Mutating an antibody Fv against a DUF1330 domain-containing protein

The starting design was an antibody Fv that lay across a helix, a strand and neighboring loops of a DUF1330 domain-containing protein. All structures and outcomes here were computed, so each change in binding is a prediction and not a measurement.

Target sequence: MPKGYVIITEDIKDPAGMAEYAKAAGPTMGGATILAVDQKAEVVEGTWHGTQTVVLEFPSVEAAREWYFSDAYQAAAKIRQSVADCNGVILSGFSS

Starting design: VH: EVQLQESGPSLVKPSQTLSLTCSVTGDSNSYNEWNWIRKFPGNKLEYMGYIDYSGDTYYSPSLKSRISITRDTSKNQHYLQLNSVTSEDTATYYCASNLLLFYRFYFYWGQGTTLTVSS VL: DIVMTQSHKFMSTSVGHRVSITCKASQDIRILVAWYQQKPGQSPKLLIYWADTRHTGVPDRFTGSGSGTDFTLTISNVQSEDLADYFCQQAYDENPTFGGGTKLEIK

This is the structural model for those sequences.
């Protein structure tokens, strides 16, 4: 079963509020592996949105979707969106 | 787990430069910032500054004119220099790391090294 | 600078009792406070972060509470090994500041 990936870029407007997001989101993250949280991504071509890039891995795209749209994560996501301008995507990996 | 160990002289004369080394061992791949903190006689703590994974530094405003933090990533070490010391710089010096990437300024502390500034 | 004030420099208690150590910030820092324990001859160890979240391995008799400006570390069922200096630290801005510490003595 292919892995699912979530990439979120965050243009952080309120750094203190991001800590409250992290506290709210933490309990929802049991099915995820955090692959990267980088505040200084090197832009090698084009333009890149945000001051922070997060890469998450899930056992499947379906697991990533269940997490993202869960009531618990969506409550945390509202906090994130109130303190940062965000872009987000869900990606499918290849079959192993 | 990560281990932090400070090393350097225990005595420095006034007007000289204090130089300390922090050696990092163990699993440190989750730590992005390497910090220095000192504790004065009388138990007051002062944050001194950090160097991060990209080599960028931050220095406390009260120390900015005298402090330098550098690193050697191949040795897993970072270094504190404090110029023009006086007896008021006598303290226990700690290096510290952030325990997780998201937890800025929630510190895991080294063992500490006491440094005296005296003639 | 954000000033962190611990109004009691010393507190005394007995094994099995309960003690609360307070910390006040000079401005609203939301939940962005940490509590450390420093036993004699040792370096500080993180107990609590985000006001009420226990760090891994910290016994549940240590609890944190508060938000905004007023924060409390409560130690229930105090043990003899809890003899230590306890201090708070704000993590709100890029220049962390520390409380003056509260030394807990066990009779």
């Amino acid at each position: 079963m292919p892995k699912g990936y979530v990439i979120i870029t965050e243009d952080i407007k309120d750094p203190a509020g991001m800590a409250e997001y992290a506290k709210a989101a933490g309990p929802t993250m049991g099915g995820a592996t955090i692959l990267a949280v980088d505040q200084k991504a090197e832009v090698v071509e084009g333009t890149w949105h945000g001051t922070q890039t997060v890469v998450l891995e899930f056992p499947s795209v379906e697991a990533a979707r269940e997490w993202y749209f869960s009531d618990a994560y969506q409550a945390a996501a509202k906090i994130r969106q109130s303190v940062a301008d965000c872009n987000g995507v869900i990606l499918s990996g290849f079959s192993s | 787990e990560v281990q932090l160990q400070e090393s350097g002289p225990s005595l420095v004369k006034p007007s000289q430069t204090l130089s300390l080394t922090c050696s990092v061992t163990g699993d440190s791949n989750s730590y992005n910032e390497w910090n220095w903190i000192r504790k004065f006689p009388g138990n007051k703590l002062e944050y001194m500054g950090y160097i991060d994974y990209s080599g960028d530094t931050y220095y406390s405003p009260s120390l900015k004119s005298r402090i330098s933090i550098t690193r050697d990533t191949s040795k897993n070490q970072h270094y504190l220099q404090l110029n023009s010391v006086t007896s008021e710089d006598t303290a226990t010096y700690y290096c510290a790391s952030n325990l997780l990437l998201f937890y800025r300024f929630y510190f895991y502390w080294g063992q500490g090294t006491t440094l005296t500034v005296s003639s | 600078d954000i000033v962190m004030t611990q109004s009691h420099k010393f507190m005394s208690t007995s094994v099995g009792h309960r003690v609360s150590i307070t910390c006040k910030a000079s401005q609203d820092i939301r939940i962005l406070v940490a509590w450390y324990q420093q036993k004699p001859g040792q370096s500080p160890k993180l107990l609590i972060y985000w006001a009420d979240t226990r760090h891994t391995g910290v016994p549940d008799r240590f609890t944190g509470s508060g938000s905004g400006t007023d924060f409390t570390l409560t130690i229930s069922n105090v043990q003899s090994e809890d003899l230590a200096d306890y201090f708070c630290q704000q993590a709100y801005d890029e220049n962390p500041t520390f409380g003056g510490g509260t030394k807990l003595e066990i009779k």

Residues are numbered sequentially along each chain, not by an antibody scheme. Binder residues carry the label VH or VL, and unlabeled residues belong to the target.

VL covered the helix. VL Leu32, VL Tyr92, VL Ile31 and VL Trp50 lay along the stretch from Ala16 to Lys23, flanked by salt bridges from VL Arg30 to Asp14 and from VL Asp52 to Lys23. On the other side, CDR-H2 surrounded the loop residue Lys40, with salt bridges from VH Asp52 and VH Asp56 and hydrogen bonds from VH Tyr53 and VH Ser54. VH Phe102 rested on Ile34 and Val37 in the strand.

The first mutant combined VH L101F, at a CDR-H3 leucine that grazed Val37, with VL R30Y, at the CDR-L1 arginine paired with Asp14. It scored far below the starting design. No reliable binding arrangement emerged. Tyrosine cannot supply arginine's positive charge, so losing the salt bridge was a plausible cause.

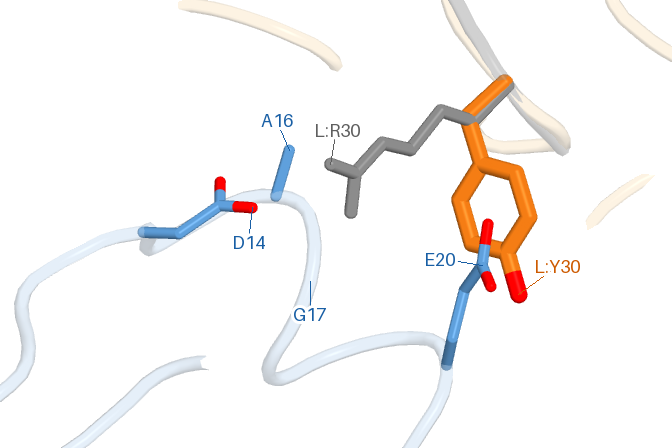
VL R30Y overlaid on the earlier pose near Asp14, Ala16, Gly17 and Glu20, with the old side chain gray, the new one orange and target residues blue. The close-ups each come from a single predicted structure, whose polar contacts are dashed; the text follows the consensus of the predictions, so the two can differ.

Next came VH Y53D and VL L32S. The tyrosine had hydrogen-bonded to Asp38 and the Lys40 backbone, and the leucine had covered Ala16 and Ala19. The pair was expected to hurt binding badly, and the complex could not be modelled with confidence. Aspartate might repel Asp38, while serine would leave the alanine methyl groups poorly covered.

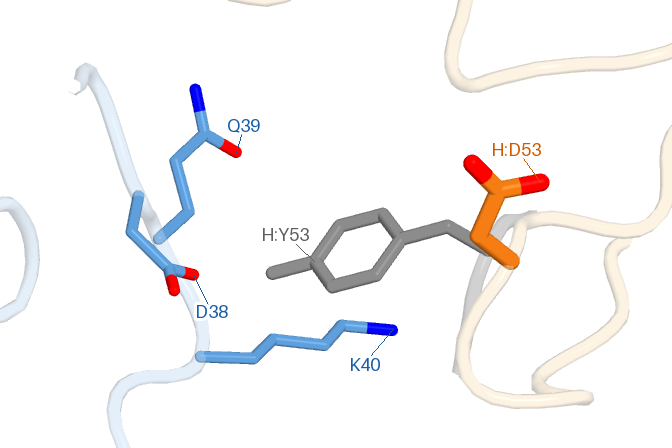
VH Y53D overlaid on the earlier pose beside Asp38, Gln39 and Lys40.

VL D52P replaced the CDR-L2 partner of Lys23, while VL Y92F altered a CDR-L3 ring that lay on Ala16. This mutant scored below the starting design. The Fv sat differently, with VL Phe92 against Lys40 and VL Pro52 making no lasting contact. Losing the salt bridge may have loosened its hold on the helix.

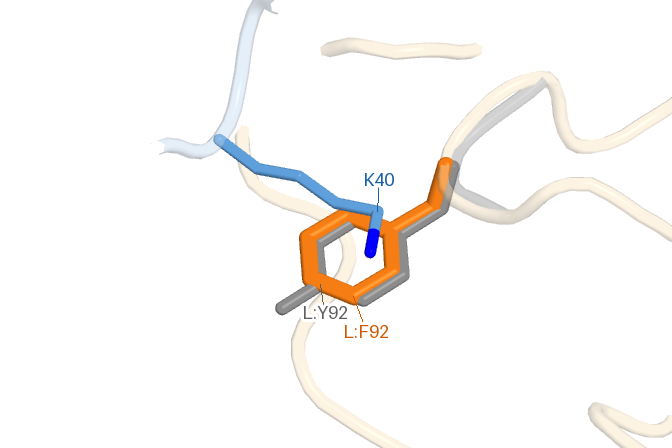
VL Y92F near Lys40, with the old binder overlaid on the new pose.

VL W50I and VL D52N both fell in CDR-L2. The tryptophan had covered Ala22 and Lys23 and made a backbone hydrogen bond with that lysine, which the aspartate held by charge. Together they were expected to hurt greatly. The Fv found no dependable position, perhaps because Lys23 lost both a broad ring and a countercharge.

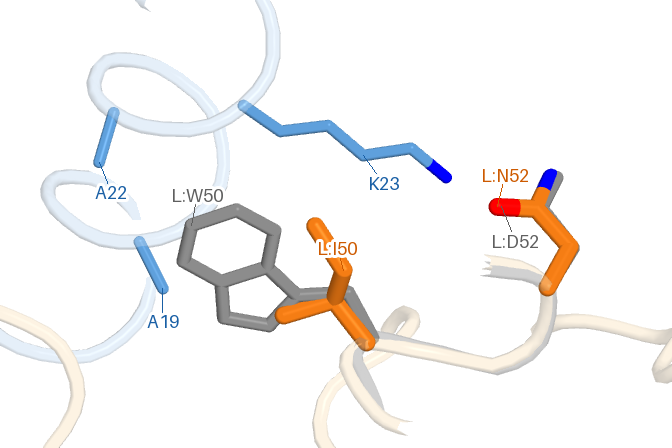
VL W50I and VL D52N overlaid on the earlier pose near Ala19, Ala22 and Lys23.

VH L101F then appeared with VH F102P, changing the residue that grazed Val37 and the ring that rested on Ile34 and Val37. The mutant scored about level with the starting design and was not kept. VH Pro102 still met Val37, while VH Phe101 made no persistent contact. This part of CDR-H3 seemed tolerant, which pointed toward VL R30Y as the trouble in the first mutant.

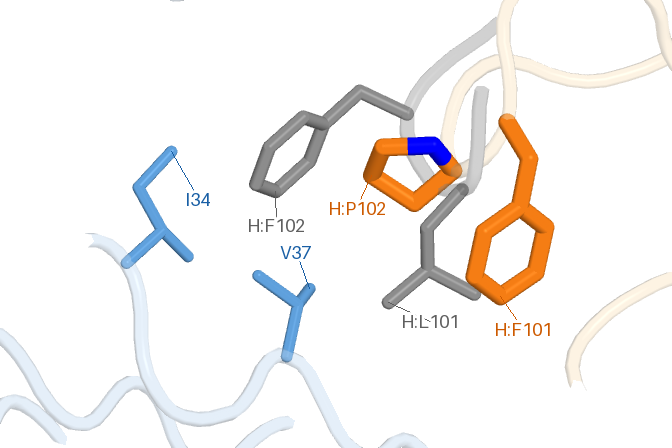
VH F102P and VH L101F near Ile34 and Val37.

Another mutant paired VL L32T, over Ala16 and Ala19, with VL D52Y, at the salt bridge to Lys23. It scored far below the starting design and gave no trustworthy pose. A shorter polar residue and an uncharged ring probably weakened two holds on the same helix.

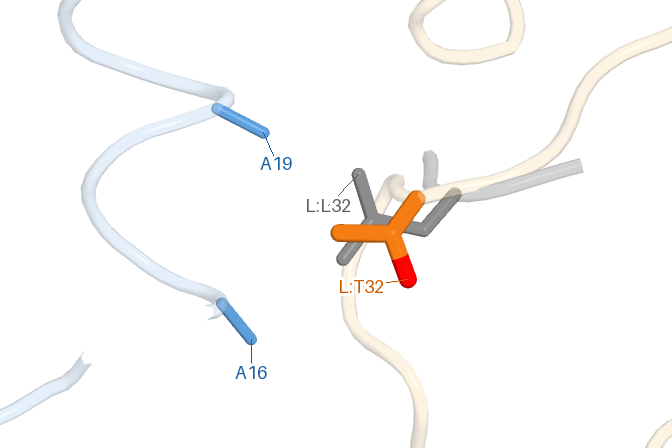
VL L32T near Ala16 and Ala19.

VH Y31N in CDR-H1 and VH L99R in CDR-H3 replaced residues that had no regular contact with the target. The pair was expected to help, and this mutant became the best design so far. VH Asn31 hydrogen-bonded to the Val37 backbone, as a small amide can at an exposed strand edge, while VH Arg99 stayed out of contact. The new bond may have contributed, but neither mutation was tested alone.

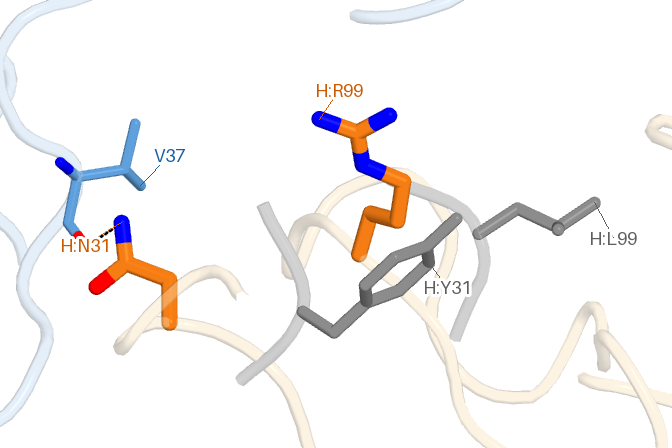
VH Y31N and VH L99R near Val37, with the old binder overlaid on the new pose.

On that background, VH F102Y changed a ring now lying on Ala22 and Val37, and VL L32F changed the leucine over Ala16 and Ala19. The result scored far below the best design so far. VH Tyr102 only brushed Ala19, and VH Leu101 picked up Ile34. VL Phe32 still covered both alanines, but VL Arg30, VL Ile31 and VL Tyr92 lost their holds on Asp14, Glu20 and Ala16. The larger ring may have pushed these neighbors away.

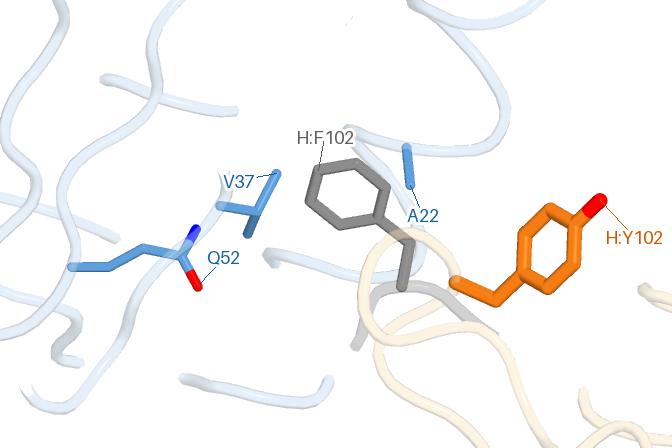
VH F102Y near Ala22, Val37 and Gln52.

VH F102Y, again at the ring on Ala22 and Val37, was also combined with VH S54M, at a serine that by now only skimmed Lys40. Little change in binding was expected, and the mutant was set aside. VH Met54 lay against Lys40, while VH Tyr102 had no stable contact. A gain may have offset a loss, but the comparison cast more suspicion on VL L32F in the preceding mutant.

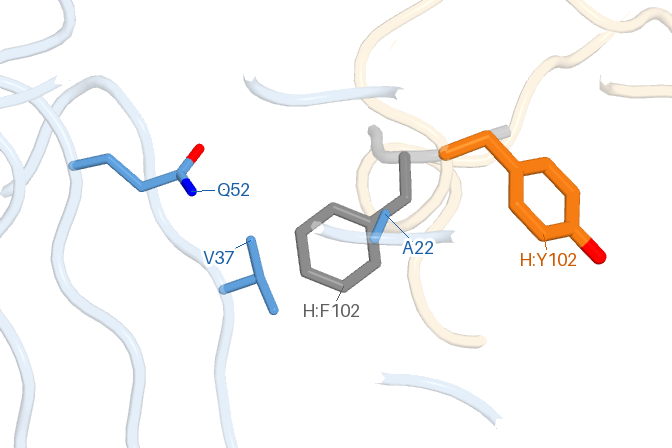
VH F102Y beside Ala22, Val37 and Gln52.

VL D52N and VL Y92A changed the charged partner of Lys23 and the ring on Ala16. A large loss of binding was predicted. VL Asn52 kept a hydrogen bond to Lys23, but VL Ala92 no longer reached the target. A neutral amide was probably a weak substitute for the salt bridge, and uncovering Ala16 may have added to the cost.

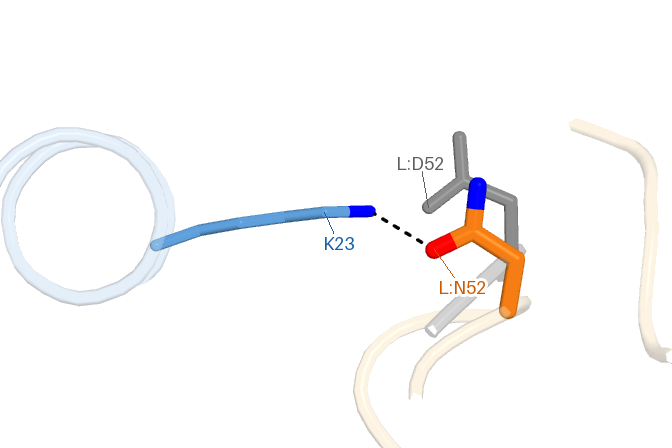
VL D52N beside Lys23.

In CDR-L1, VL R30E reversed the charge of a residue that paired with Asp14 and leaned on Ala16, while VL L32M replaced the leucine on Ala16 and Ala19. This mutant scored far below the best design so far, with no credible placement on the target. Glutamate near Asp14 and Glu20 would be expected to repel them, so the methionine's own effect remained unclear.

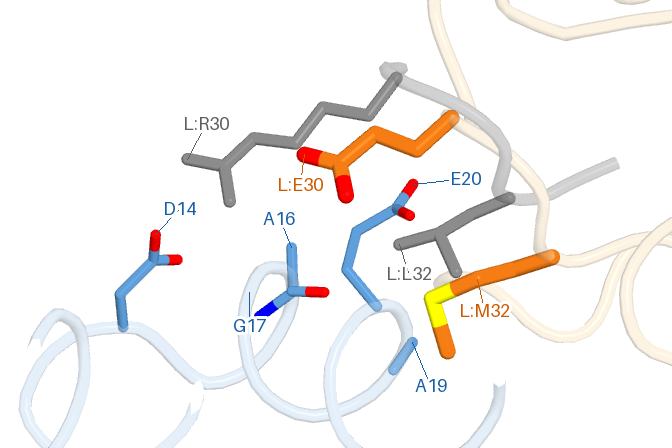
VL R30E and VL L32M near Asp14, Ala16, Gly17, Ala19 and Glu20.

VH S54D, at the serine skimming Lys40, came with VH F102Y, at the ring on Ala22 and Val37. The combination was expected to hurt. VH Asp54 lay against Lys40 without forming a salt bridge, and VH Tyr102 just reached Gln52. Since the methionine version had scored level, aspartate seemed the poorer fit, perhaps because VH Asp52 and VH Asp56 already supplied negative charge there.

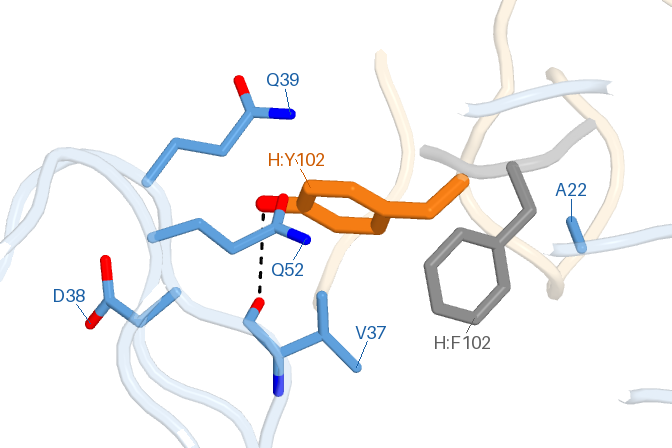
VH F102Y near Ala22, Val37, Asp38, Gln39 and Gln52.

VH Y103E and VH Y106F replaced CDR-H3 tyrosines that had not consistently touched the target. The mutant scored above the best design so far and took its place. VH Glu103 lightly touched Ala19, VH Phe106 made no lasting contact, and the bond from VH Asn31 to Val37 disappeared. These contacts did not explain the gain.

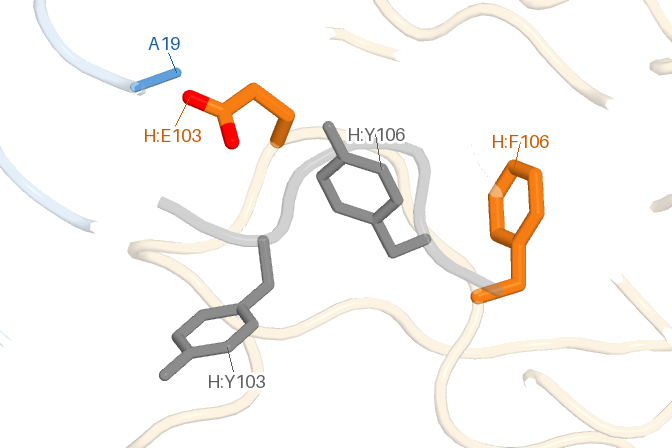
VH Y103E and VH Y106F near Ala19.

From there, VH L100T changed a CDR-H3 residue with no settled contact, and VL T53D changed a CDR-L2 residue that brushed Lys23. They were expected to hurt and were dropped. Yet VH Thr100 met Val37, VL Asp53 formed a salt bridge with Lys23, and VH Asn31 regained its backbone bond. Added contacts can carry hidden costs, such as stripping water from polar groups, but the cause here was unclear.

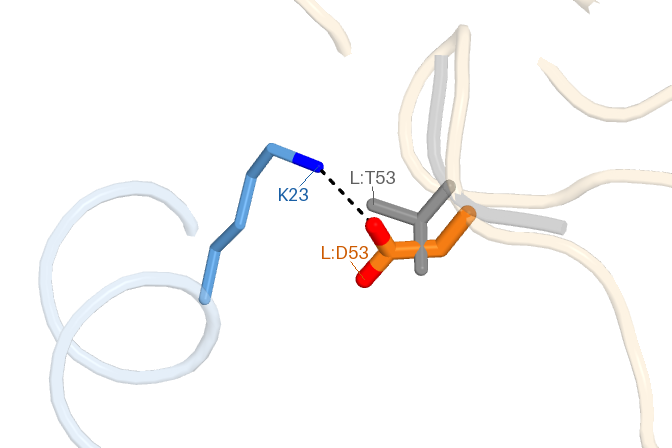
VL T53D beside Lys23.

VH Y53W and VL L32F enlarged two interface residues. The tyrosine had lain on Asp38 and hydrogen-bonded to it and to the backbone of Gln39 and Lys40, while the leucine had covered Ala16 and Ala19. The mutant scored far below the best design so far, and its pose was uncertain. Tryptophan lacks tyrosine's hydroxyl, and phenylalanine may again have crowded the helix.

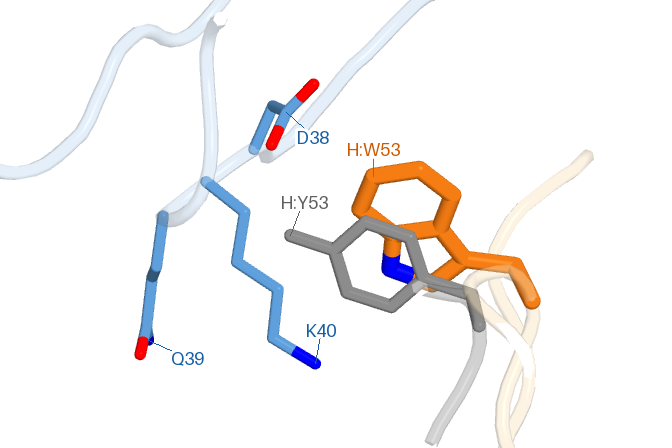
VH Y53W near Asp38, Gln39 and Lys40.

VH S54V and VH E103Q altered residues in light contact with Lys40 and Ala19, respectively. This pair was expected to help and was carried forward. VH Val54 settled against Lys40, and VH Gln103 against Ala19. Valine may have suited the lysine's hydrocarbon stem, and neutral glutamine may have sat more easily than glutamate on a nonpolar patch, though their shares could not be separated.

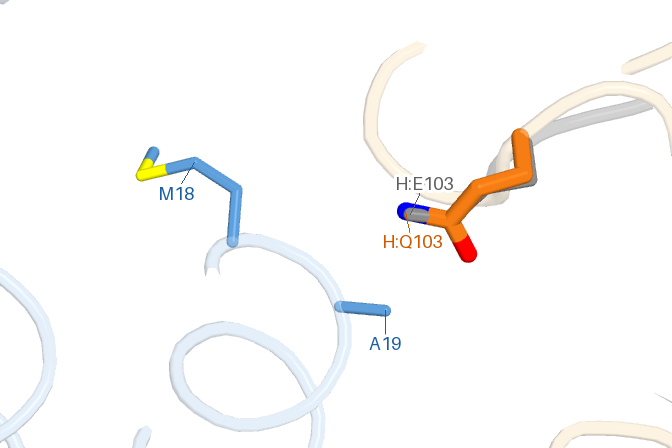
VH E103Q near Met18 and Ala19.

That mutant was the best overall and scored far above the starting design, with a confidently predicted interface. It carried VH Y31N, S54V, L99R, Y103Q and Y106F, and VL was unchanged.

Final design: VH: EVQLQESGPSLVKPSQTLSLTCSVTGDSNSNNEWNWIRKFPGNKLEYMGYIDYVGDTYYSPSLKSRISITRDTSKNQHYLQLNSVTSEDTATYYCASNRLLFQRFFFYWGQGTTLTVSS VL: DIVMTQSHKFMSTSVGHRVSITCKASQDIRILVAWYQQKPGQSPKLLIYWADTRHTGVPDRFTGSGSGTDFTLTISNVQSEDLADYFCQQAYDENPTFGGGTKLEIK

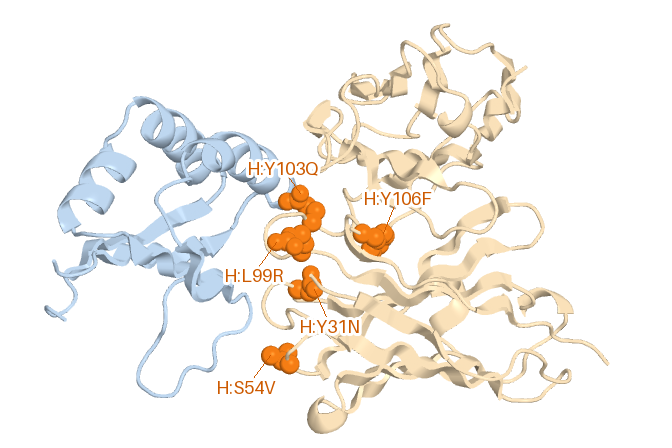
The final complex, with the target pale blue, the binder pale orange and side chains that differ from the start as orange spheres.

The predictions favored keeping the hold on the helix: a positive VL Arg30 for Asp14 and Glu20, VL Ile31 on Glu20, a medium-sized nonpolar VL Leu32 on Ala16 and Ala19, aromatic rings at VL Tyr92 for Ala16 and VL Trp50 for Ala22 and Lys23, and a negative VL Asp52 for Lys23. At the Lys40 loop, they favored the hydrogen-bonding VH Tyr53 and the charges of VH Asp52 and VH Asp56, with a nonpolar VH Val54 between them. CDR-H3 allowed more variation, and ended with VH Leu100 and VH Leu101 on Val37 and a neutral VH Gln103 on Ala19.

The predictions argued against removing or reversing the VL salt bridges, replacing VL Leu32 or VH Tyr53, and adding more acid beside Lys23 or Lys40. Because every mutant carried two mutations, these preferences for single positions remain inferences.